# Designing a minibinder for a Rieske domain protein

The target is a Rieske (2Fe-2S) domain protein from Candidatus Curtissbacteria.

Target sequence: MMAKVNLAKKSVEKGKVRAVKVGDEEVAVYHTESDEWFATSDICTHEHCNLSYEGGKLSGHEIECDCHGSKFDIRTGAVTLPPAVEPLKTFKVSAEGEDIVVED

Starting binder: SPYARHFELMLPYVEMVLRENGLPVELAEEALRRMIAEHDRGELSNDAFTRKGIVEYVRREFQ

Structure prediction before any mutation:
Amino acid sequence: MMAKVNLAKKSVEKGKVRAVKVGDEEVAVYHTESDEWFATSDICTHEHCNLSYEGGKLSGHEIECDCHGSKFDIRTGAVTLPPAVEPLKTFKVSAEGEDIVVED
Amino acid sequence: SPYARHFELMLPYVEMVLRENGLPVELAEEALRRMIAEHDRGELSNDAFTRKGIVEYVRREFQ
């Protein structure tokens, strides 16, 4: 059975990032200024800081880790700026009415 | 080492850091190779691969 979680769209403001649990994984849910939704692991692959810290440093499709400035593409999990060098795991996101469903 | 596995990603980043700090960019490859080797021996931590760590390393080792 695939792990999943529902959250209200209004619970994540545009330009912000919210952490949720999907199964036993910490997941960052991104709501872009252009009203898009994405999800990755919330755990930066450099030193395990939370990407959602203080609502996240999200610009377009790029999330910046507050600890050491690593950057990732939220659509693919790919590293766009070190010192992180390993990609983030991505999660499926779908809209269901006024909710977002995040699943592994 | 993850830095060794992702050398192609790390090298342009180290070059950028050196350039931004007025250091010779041509030192980047040698510095990165030395840092990876030291990291593999447990002599250098993950924090060394940050912008600040790279600058400190190069200034200390390549005077």

Nothing here is measured in a lab: every structure and every outcome is a computer prediction.

## Design 1: H6A

His6, in the binder's first helix, rests against the target's Val85 and hydrogen-bonds to that residue's backbone and to Glu86. What does H6A do to predicted affinity?

Result: It lowers it. Ala6 still touches Val85, but a methyl side chain cannot form hydrogen bonds, and their loss probably explains the drop. The starting sequence remains the working design.

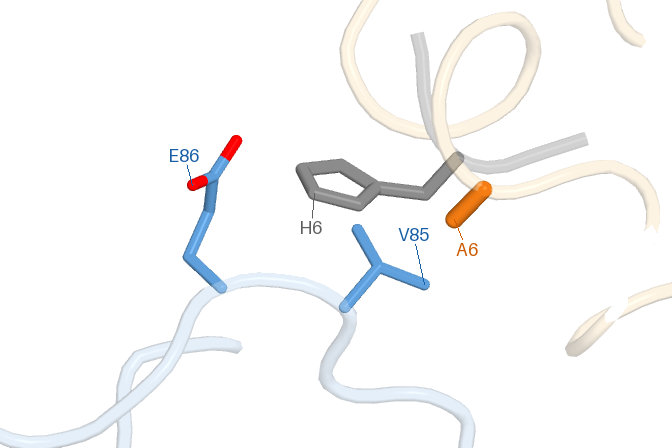
H6A beside the target's Val85 and Glu86, with the old side chain gray, the new one orange and target residues blue. Dashes in these pictures mark polar contacts in a single prediction; a bond that most other predictions lack is treated as absent in the text.

## Design 2: R5E

The binder's Arg5, also in the first helix, forms a salt bridge with the target's Glu86. Is the R5E variant predicted to be a weaker or stronger partner?

Result: Apparently neither. Glu5 makes no lasting contact with the target, so the bridge seems to contribute little, as is common for charge pairs exposed to water. The working design keeps Arg5.

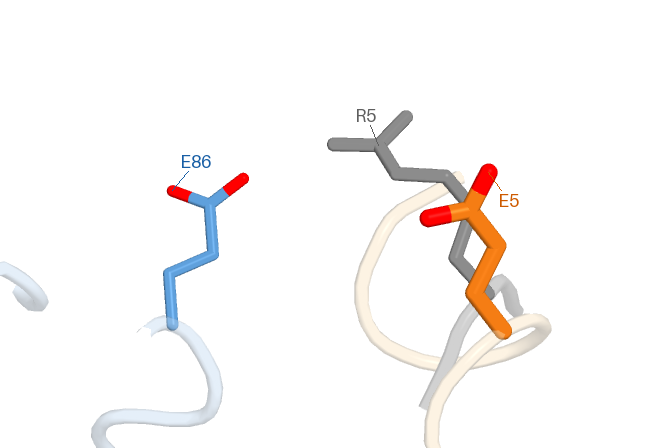
R5E with the target's Glu86.

## Design 3: R51E

Arg51, in the binder's third helix, just grazes the target's Leu81. Is R51E deleterious to predicted binding?

Result: Yes, and the change is dropped. Glu51 loses that contact, although the binder's Asn46 gains a hydrogen bond to the backbone of target His46, and its Thr50 now meets target Pro83. These contacts do not explain the decline. Added negative charge may be unwelcome against an acidic target.

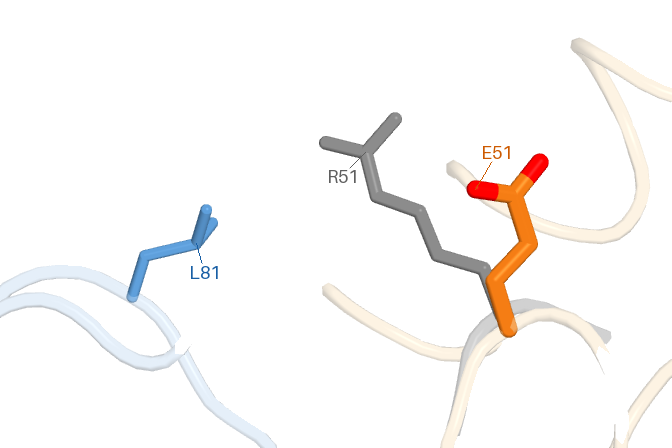
R51E with the target's Leu81.

## Design 4: D47K

The binder's Asp47 sits in a loop, close to the like charge of the target's Glu47. How would you characterise the effect of D47K on predicted binding?

Result: Favourable: modelled binding improves. Lys47 brushes the target's His46, Glu47 and His68. No salt bridge appears, so the gain probably comes from replacing repulsion with a loose electrostatic attraction. The D47K variant becomes the working design.

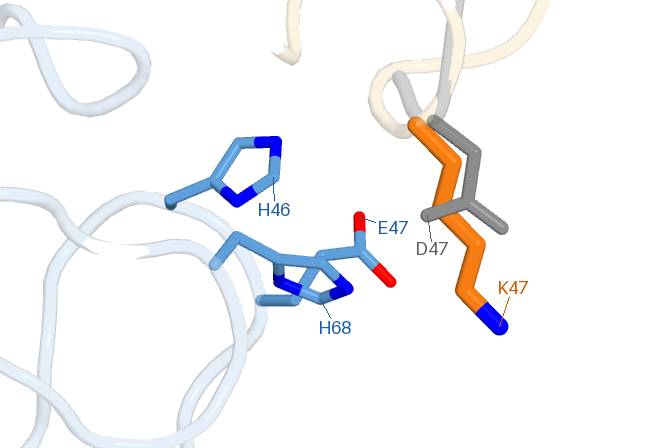
D47K among the target's His46, Glu47 and His68.

## Design 5: H6A

With Lys47 in place, the binder's His6 still lies against the target's Val85 and hydrogen-bonds to its backbone and to Glu86. Does H6A reduce predicted binding in this setting?

Result: Yes, it reduces it. Ala6 touches Val85 without either hydrogen bond, and farther along the helix the binder's Met16 loses contact with target Leu81. A polar side chain here may help seat the whole helix. His6 stays.

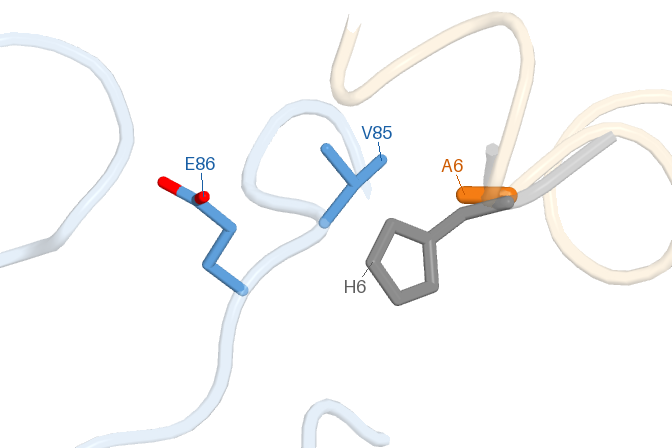
H6A next to the target's Val85 and Glu86.

## Design 6: Y3F

Tyr3, near the start of the binder's first helix, leans on the target's Val85. Does Y3F strengthen or weaken the predicted complex?

Result: It weakens it greatly, and the binder can no longer be placed reliably. Phenylalanine lacks only the hydroxyl, which suggests that this group matters. Yet Tyr3 shows no hydrogen bond to the target, so the contacts leave the loss unexplained. The working design keeps Tyr3.

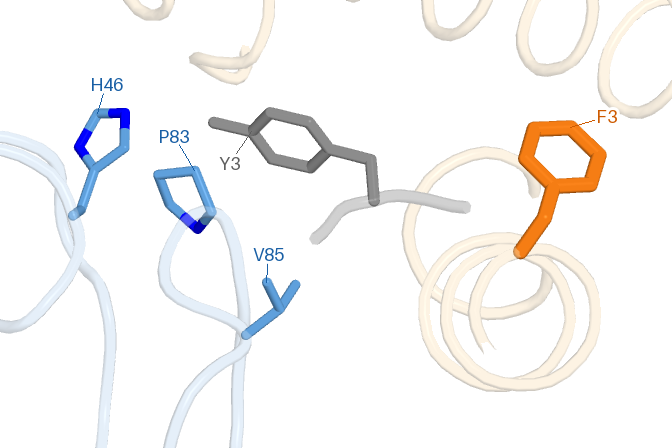
Y3F laid onto the earlier design's pose, with the target's His46, Pro83 and Val85.

## Design 7: L9M

Leu9, in the binder's first helix, nestles among the target's Val79, Pro82 and Val85. What does L9M do to predicted affinity?

Result: It lowers it sharply. The binder shifts, leaving Met9 in only glancing contact with target His68. The binder's Tyr13 and Met16 leave target Leu81, and its Asn46 loses the hydrogen bond to target Glu47. Methionine is also hydrophobic, so leucine's branched shape probably matters for the fit. Leu9 stays.

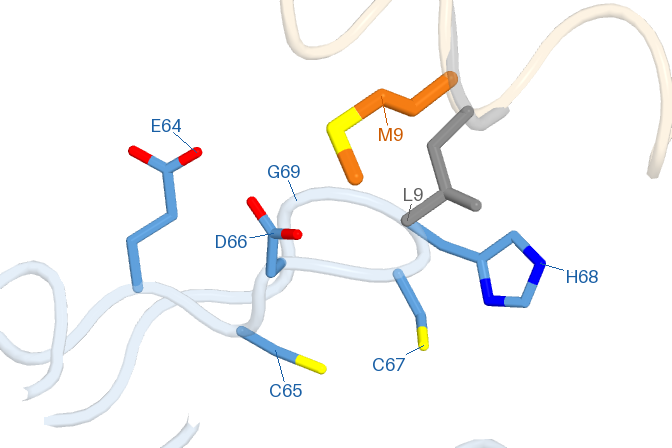
L9M with the old binder laid onto the new pose, near target residues Glu64 through Gly69, including His68.

## Design 8: T50A

The binder's Thr50 lies in a loop and rests against the target's His68. Is the T50A variant predicted to be a weaker or stronger partner?

Result: Stronger, it appears. Ala50 keeps the His68 contact, so the contacts alone do not account for the gain. A smaller side chain may fit more easily, or spare the cost of burying a hydroxyl. The working design now carries D47K/T50A.

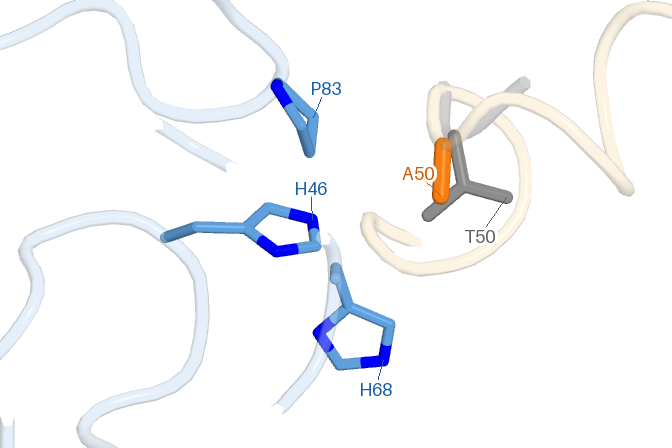
T50A among the target's His46, His68 and Pro83.

## Design 9: Y3V

The binder's Tyr3 lays its aromatic side chain against the target's Val85. Is Y3V deleterious to predicted binding?

Result: Yes, severely, and no dependable binding arrangement emerges. Valine is nonpolar but has neither tyrosine's reach nor its hydroxyl. Together with Y3F, this suggests that hydrophobic character alone is insufficient here. The change is dropped.

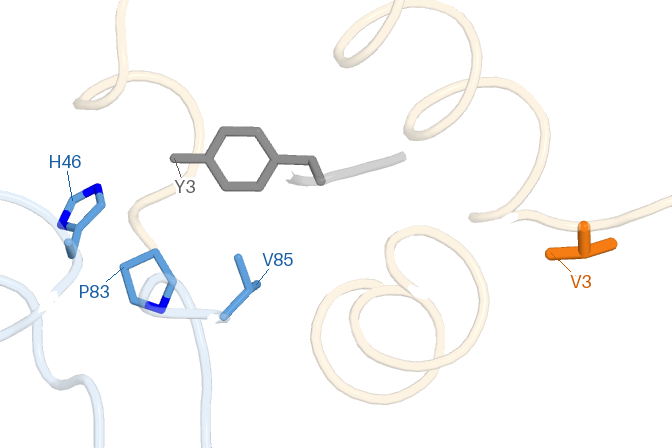
Y3V laid onto the earlier design's pose, with the target's His46, Pro83 and Val85.

## Design 10: R5E

In the D47K/T50A working design, the binder's Arg5 still pairs with the target's Glu86. How would you characterise the effect of R5E on predicted binding now?

Result: Neutral: modelled binding is essentially unaltered. Glu5 again finds no regular partner on the target. Tolerance of charge reversal in both settings suggests that the salt bridge is dispensable. With nothing gained, Arg5 stays.

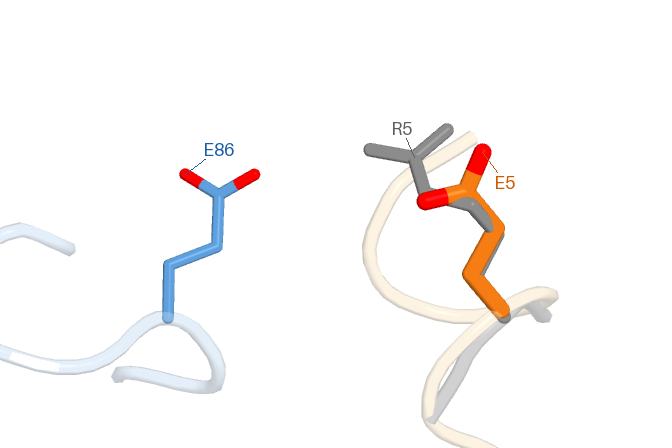
R5E beside the target's Glu86.

## Design 11: H6N

In the working design, the binder's His6 touches the target's Val85 and hydrogen-bonds to Glu86. Does H6N reduce predicted binding?

Result: No, it holds at about the same level. Asn6 keeps the Val85 contact and hydrogen-bonds to that residue's backbone instead of to Glu86. Since asparagine serves where alanine does not, hydrogen bonding seems to matter more than the histidine ring. The working design keeps His6.

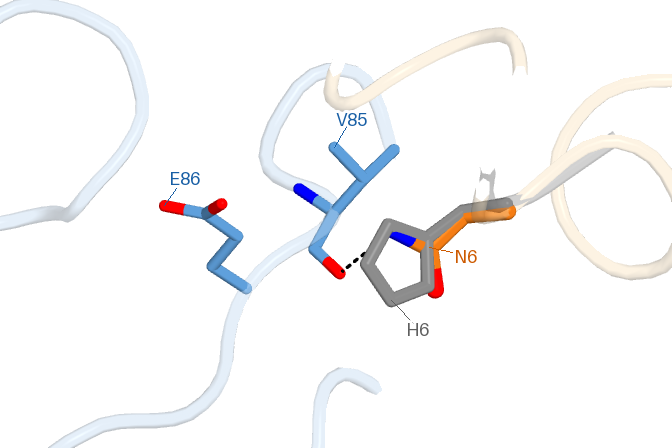
H6N with the target's Val85 and Glu86.

## Design 12: L9R

The binder's Leu9 sits in the nonpolar patch formed by the target's Val79, Pro82 and Val85. Does L9R strengthen or weaken the predicted complex?

Result: It weakens it substantially. Arg9 touches Pro82 and hydrogen-bonds to the backbone of Val79, but gives up the snug contact with both valines. A long, charged side chain probably fits this patch too poorly for the new bond to compensate. Leu9 stays.

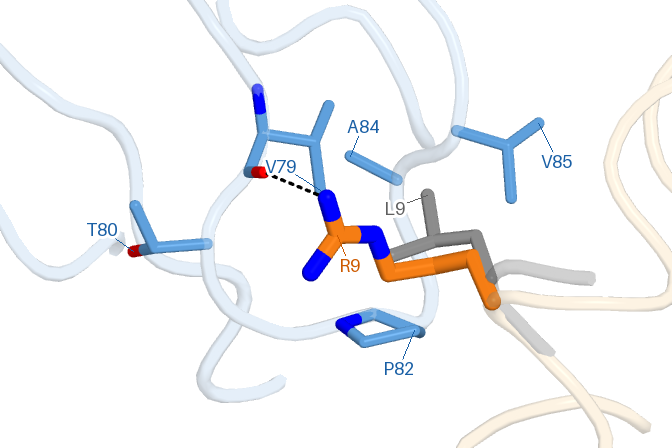
L9R near the target's Val79, Thr80, Pro82, Ala84 and Val85.

## Design 13: M10H

Met10, in the binder's first helix, presses against the target's Pro82 and Val85. What does M10H do to predicted affinity?

Result: It lowers it steeply, and the binder's position becomes uncertain. Methionine's flexible, nonpolar chain can mould itself to proline and valine, whereas histidine's rigid, polar ring probably cannot. The working design keeps Met10.

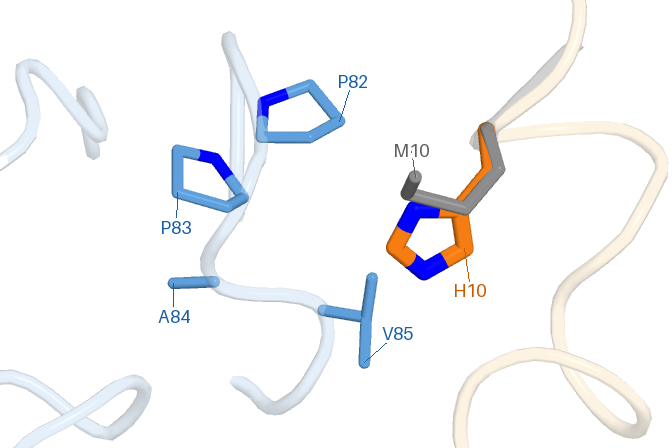
M10H laid onto the earlier design's pose, with the target's Pro82, Pro83, Ala84 and Val85.

## Design 14: L9A

The branched side chain of the binder's Leu9 reaches the target's Val79, Pro82 and Val85. Is the L9A variant predicted to be a weaker or stronger partner?

Result: Much weaker, it appears. Ala9 only skims Pro82 and likely leaves a gap. With methionine and arginine also faring badly, the site seems to need leucine's combination of size, shape and nonpolar surface. The change is dropped.

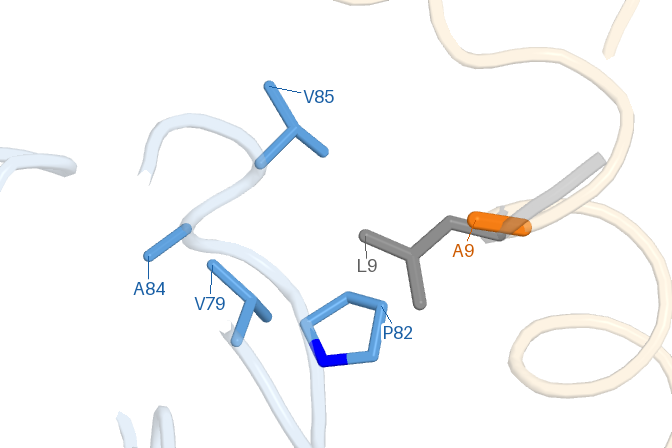
L9A near the target's Val79, Pro82, Ala84 and Val85.

## Design 15: Y3Q

The binder's Tyr3 meets the target at Val85. Is Y3Q deleterious to predicted binding?

Result: Yes, strongly, with no trustworthy placement of the binder. Glutamine offers a polar tip without a ring, just as phenylalanine offers a ring without a polar tip. The position may need both, though the Val85 contact does not reveal why. Tyr3 stays.

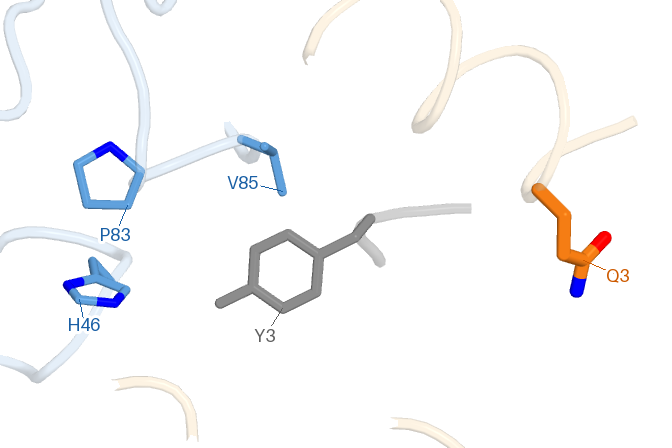
Y3Q laid onto the earlier design's pose, with the target's His46, Pro83 and Val85.

## Design 16: Y13R

Tyr13, in the binder's first helix, covers the target's Leu81 and Pro82. How would you characterise the effect of Y13R on predicted binding?

Result: Very unfavourable: modelled binding suffers, and no convincing complex forms. Aromatic rings sit well against proline and leucine. Arginine is large too, but its flexible, charged side chain is probably a poor substitute on this nonpolar surface. The working design keeps Tyr13.

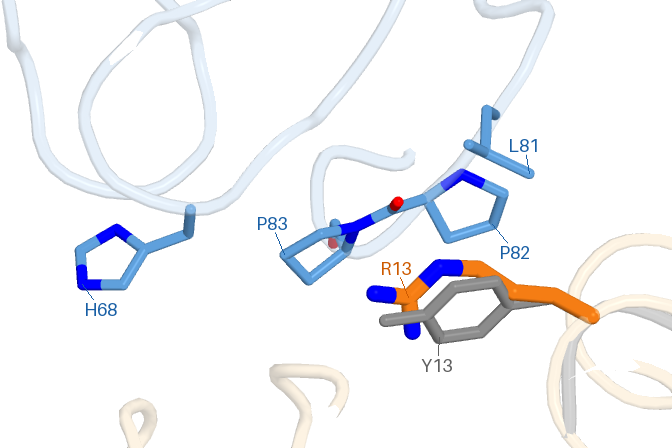
Y13R laid onto the earlier design's pose, with the target's His68, Leu81, Pro82 and Pro83.

## Design 17: R51Q

The binder's Arg51 makes only faint contact with the target's Leu81. Does R51Q reduce predicted binding?

Result: No, it holds roughly level. Gln51 has no persistent contact with the target, so arginine's touch and positive charge both seem expendable. This points to negative charge as the trouble with R51E, although that change is tested before D47K/T50A is in place. Arg51 stays.

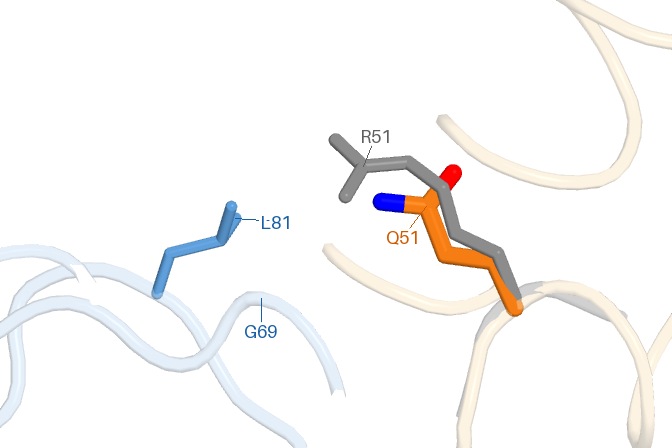
R51Q with the target's Gly69 and Leu81.

## Design 18: Y13A

The ring of the binder's Tyr13 lies over the target's Leu81 and Pro82. Does Y13A strengthen or weaken the predicted complex?

Result: It weakens it greatly, leaving the binder without a well-defined placement. Alanine adds no charge but removes the ring. Taken with Y13R, this suggests that neither a small nonpolar residue nor a large charged one can replace the broad aromatic surface. The change is dropped.

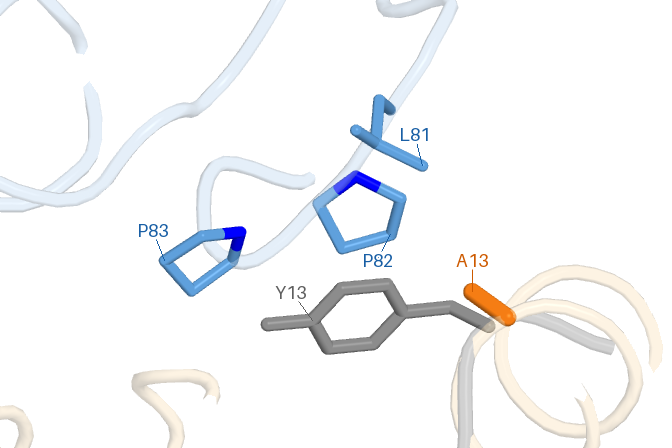
Y13A laid onto the earlier design's pose, with the target's Leu81, Pro82 and Pro83.

## The best design

The best design carries D47K/T50A. It is predicted to bind far better than the starting sequence, with a confidently modelled interface.

Final binder: SPYARHFELMLPYVEMVLRENGLPVELAEEALRRMIAEHDRGELSNKAFARKGIVEYVRREFQ

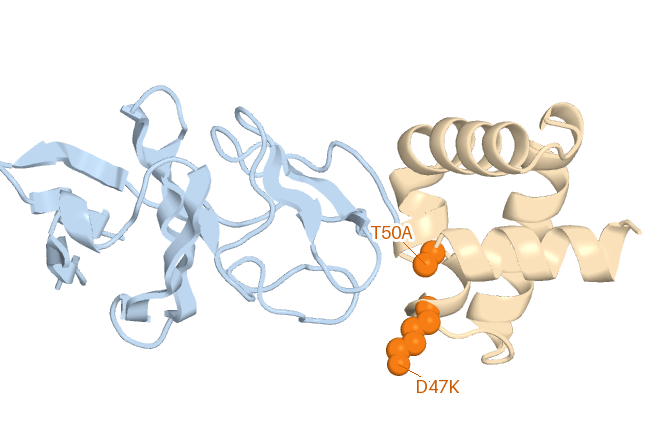
The whole final complex, with the target pale blue, the binder pale orange and the side chains that differ from the start as orange spheres.

## What this target wants from a binder

The predictions favour a helix fitted closely to the target's nonpolar loop residues Val79, Leu81, Pro82 and Val85. The binder's Tyr3, Leu9, Met10 and Tyr13 carry this interface, and every replacement tried at these positions causes a large predicted loss. That argues for tyrosine at 3, branched leucine at 9, a flexible nonpolar chain at 10 and an aromatic ring at 13. Binder position 6 favours a side chain that hydrogen-bonds near target Val85 and Glu86, with histidine and asparagine about equal.

Both predicted gains come from the binder's loop: lysine at 47, resting against target Glu47, and a small alanine at 50, against target His68. The binder's Asn46 hydrogen-bonds to target His46 and Glu47, and its Met16 touches target Leu81, but neither is tested by a change. Binder position 5 tolerates charge reversal, and position 51 accepts neutral glutamine.

The predictions argue against acidic residues at binder positions 47 and 51, against alanine at 6, and against shrinking or adding charge to the side chains on the nonpolar patch. Even conservative changes such as Y3F and L9M are expected to be costly.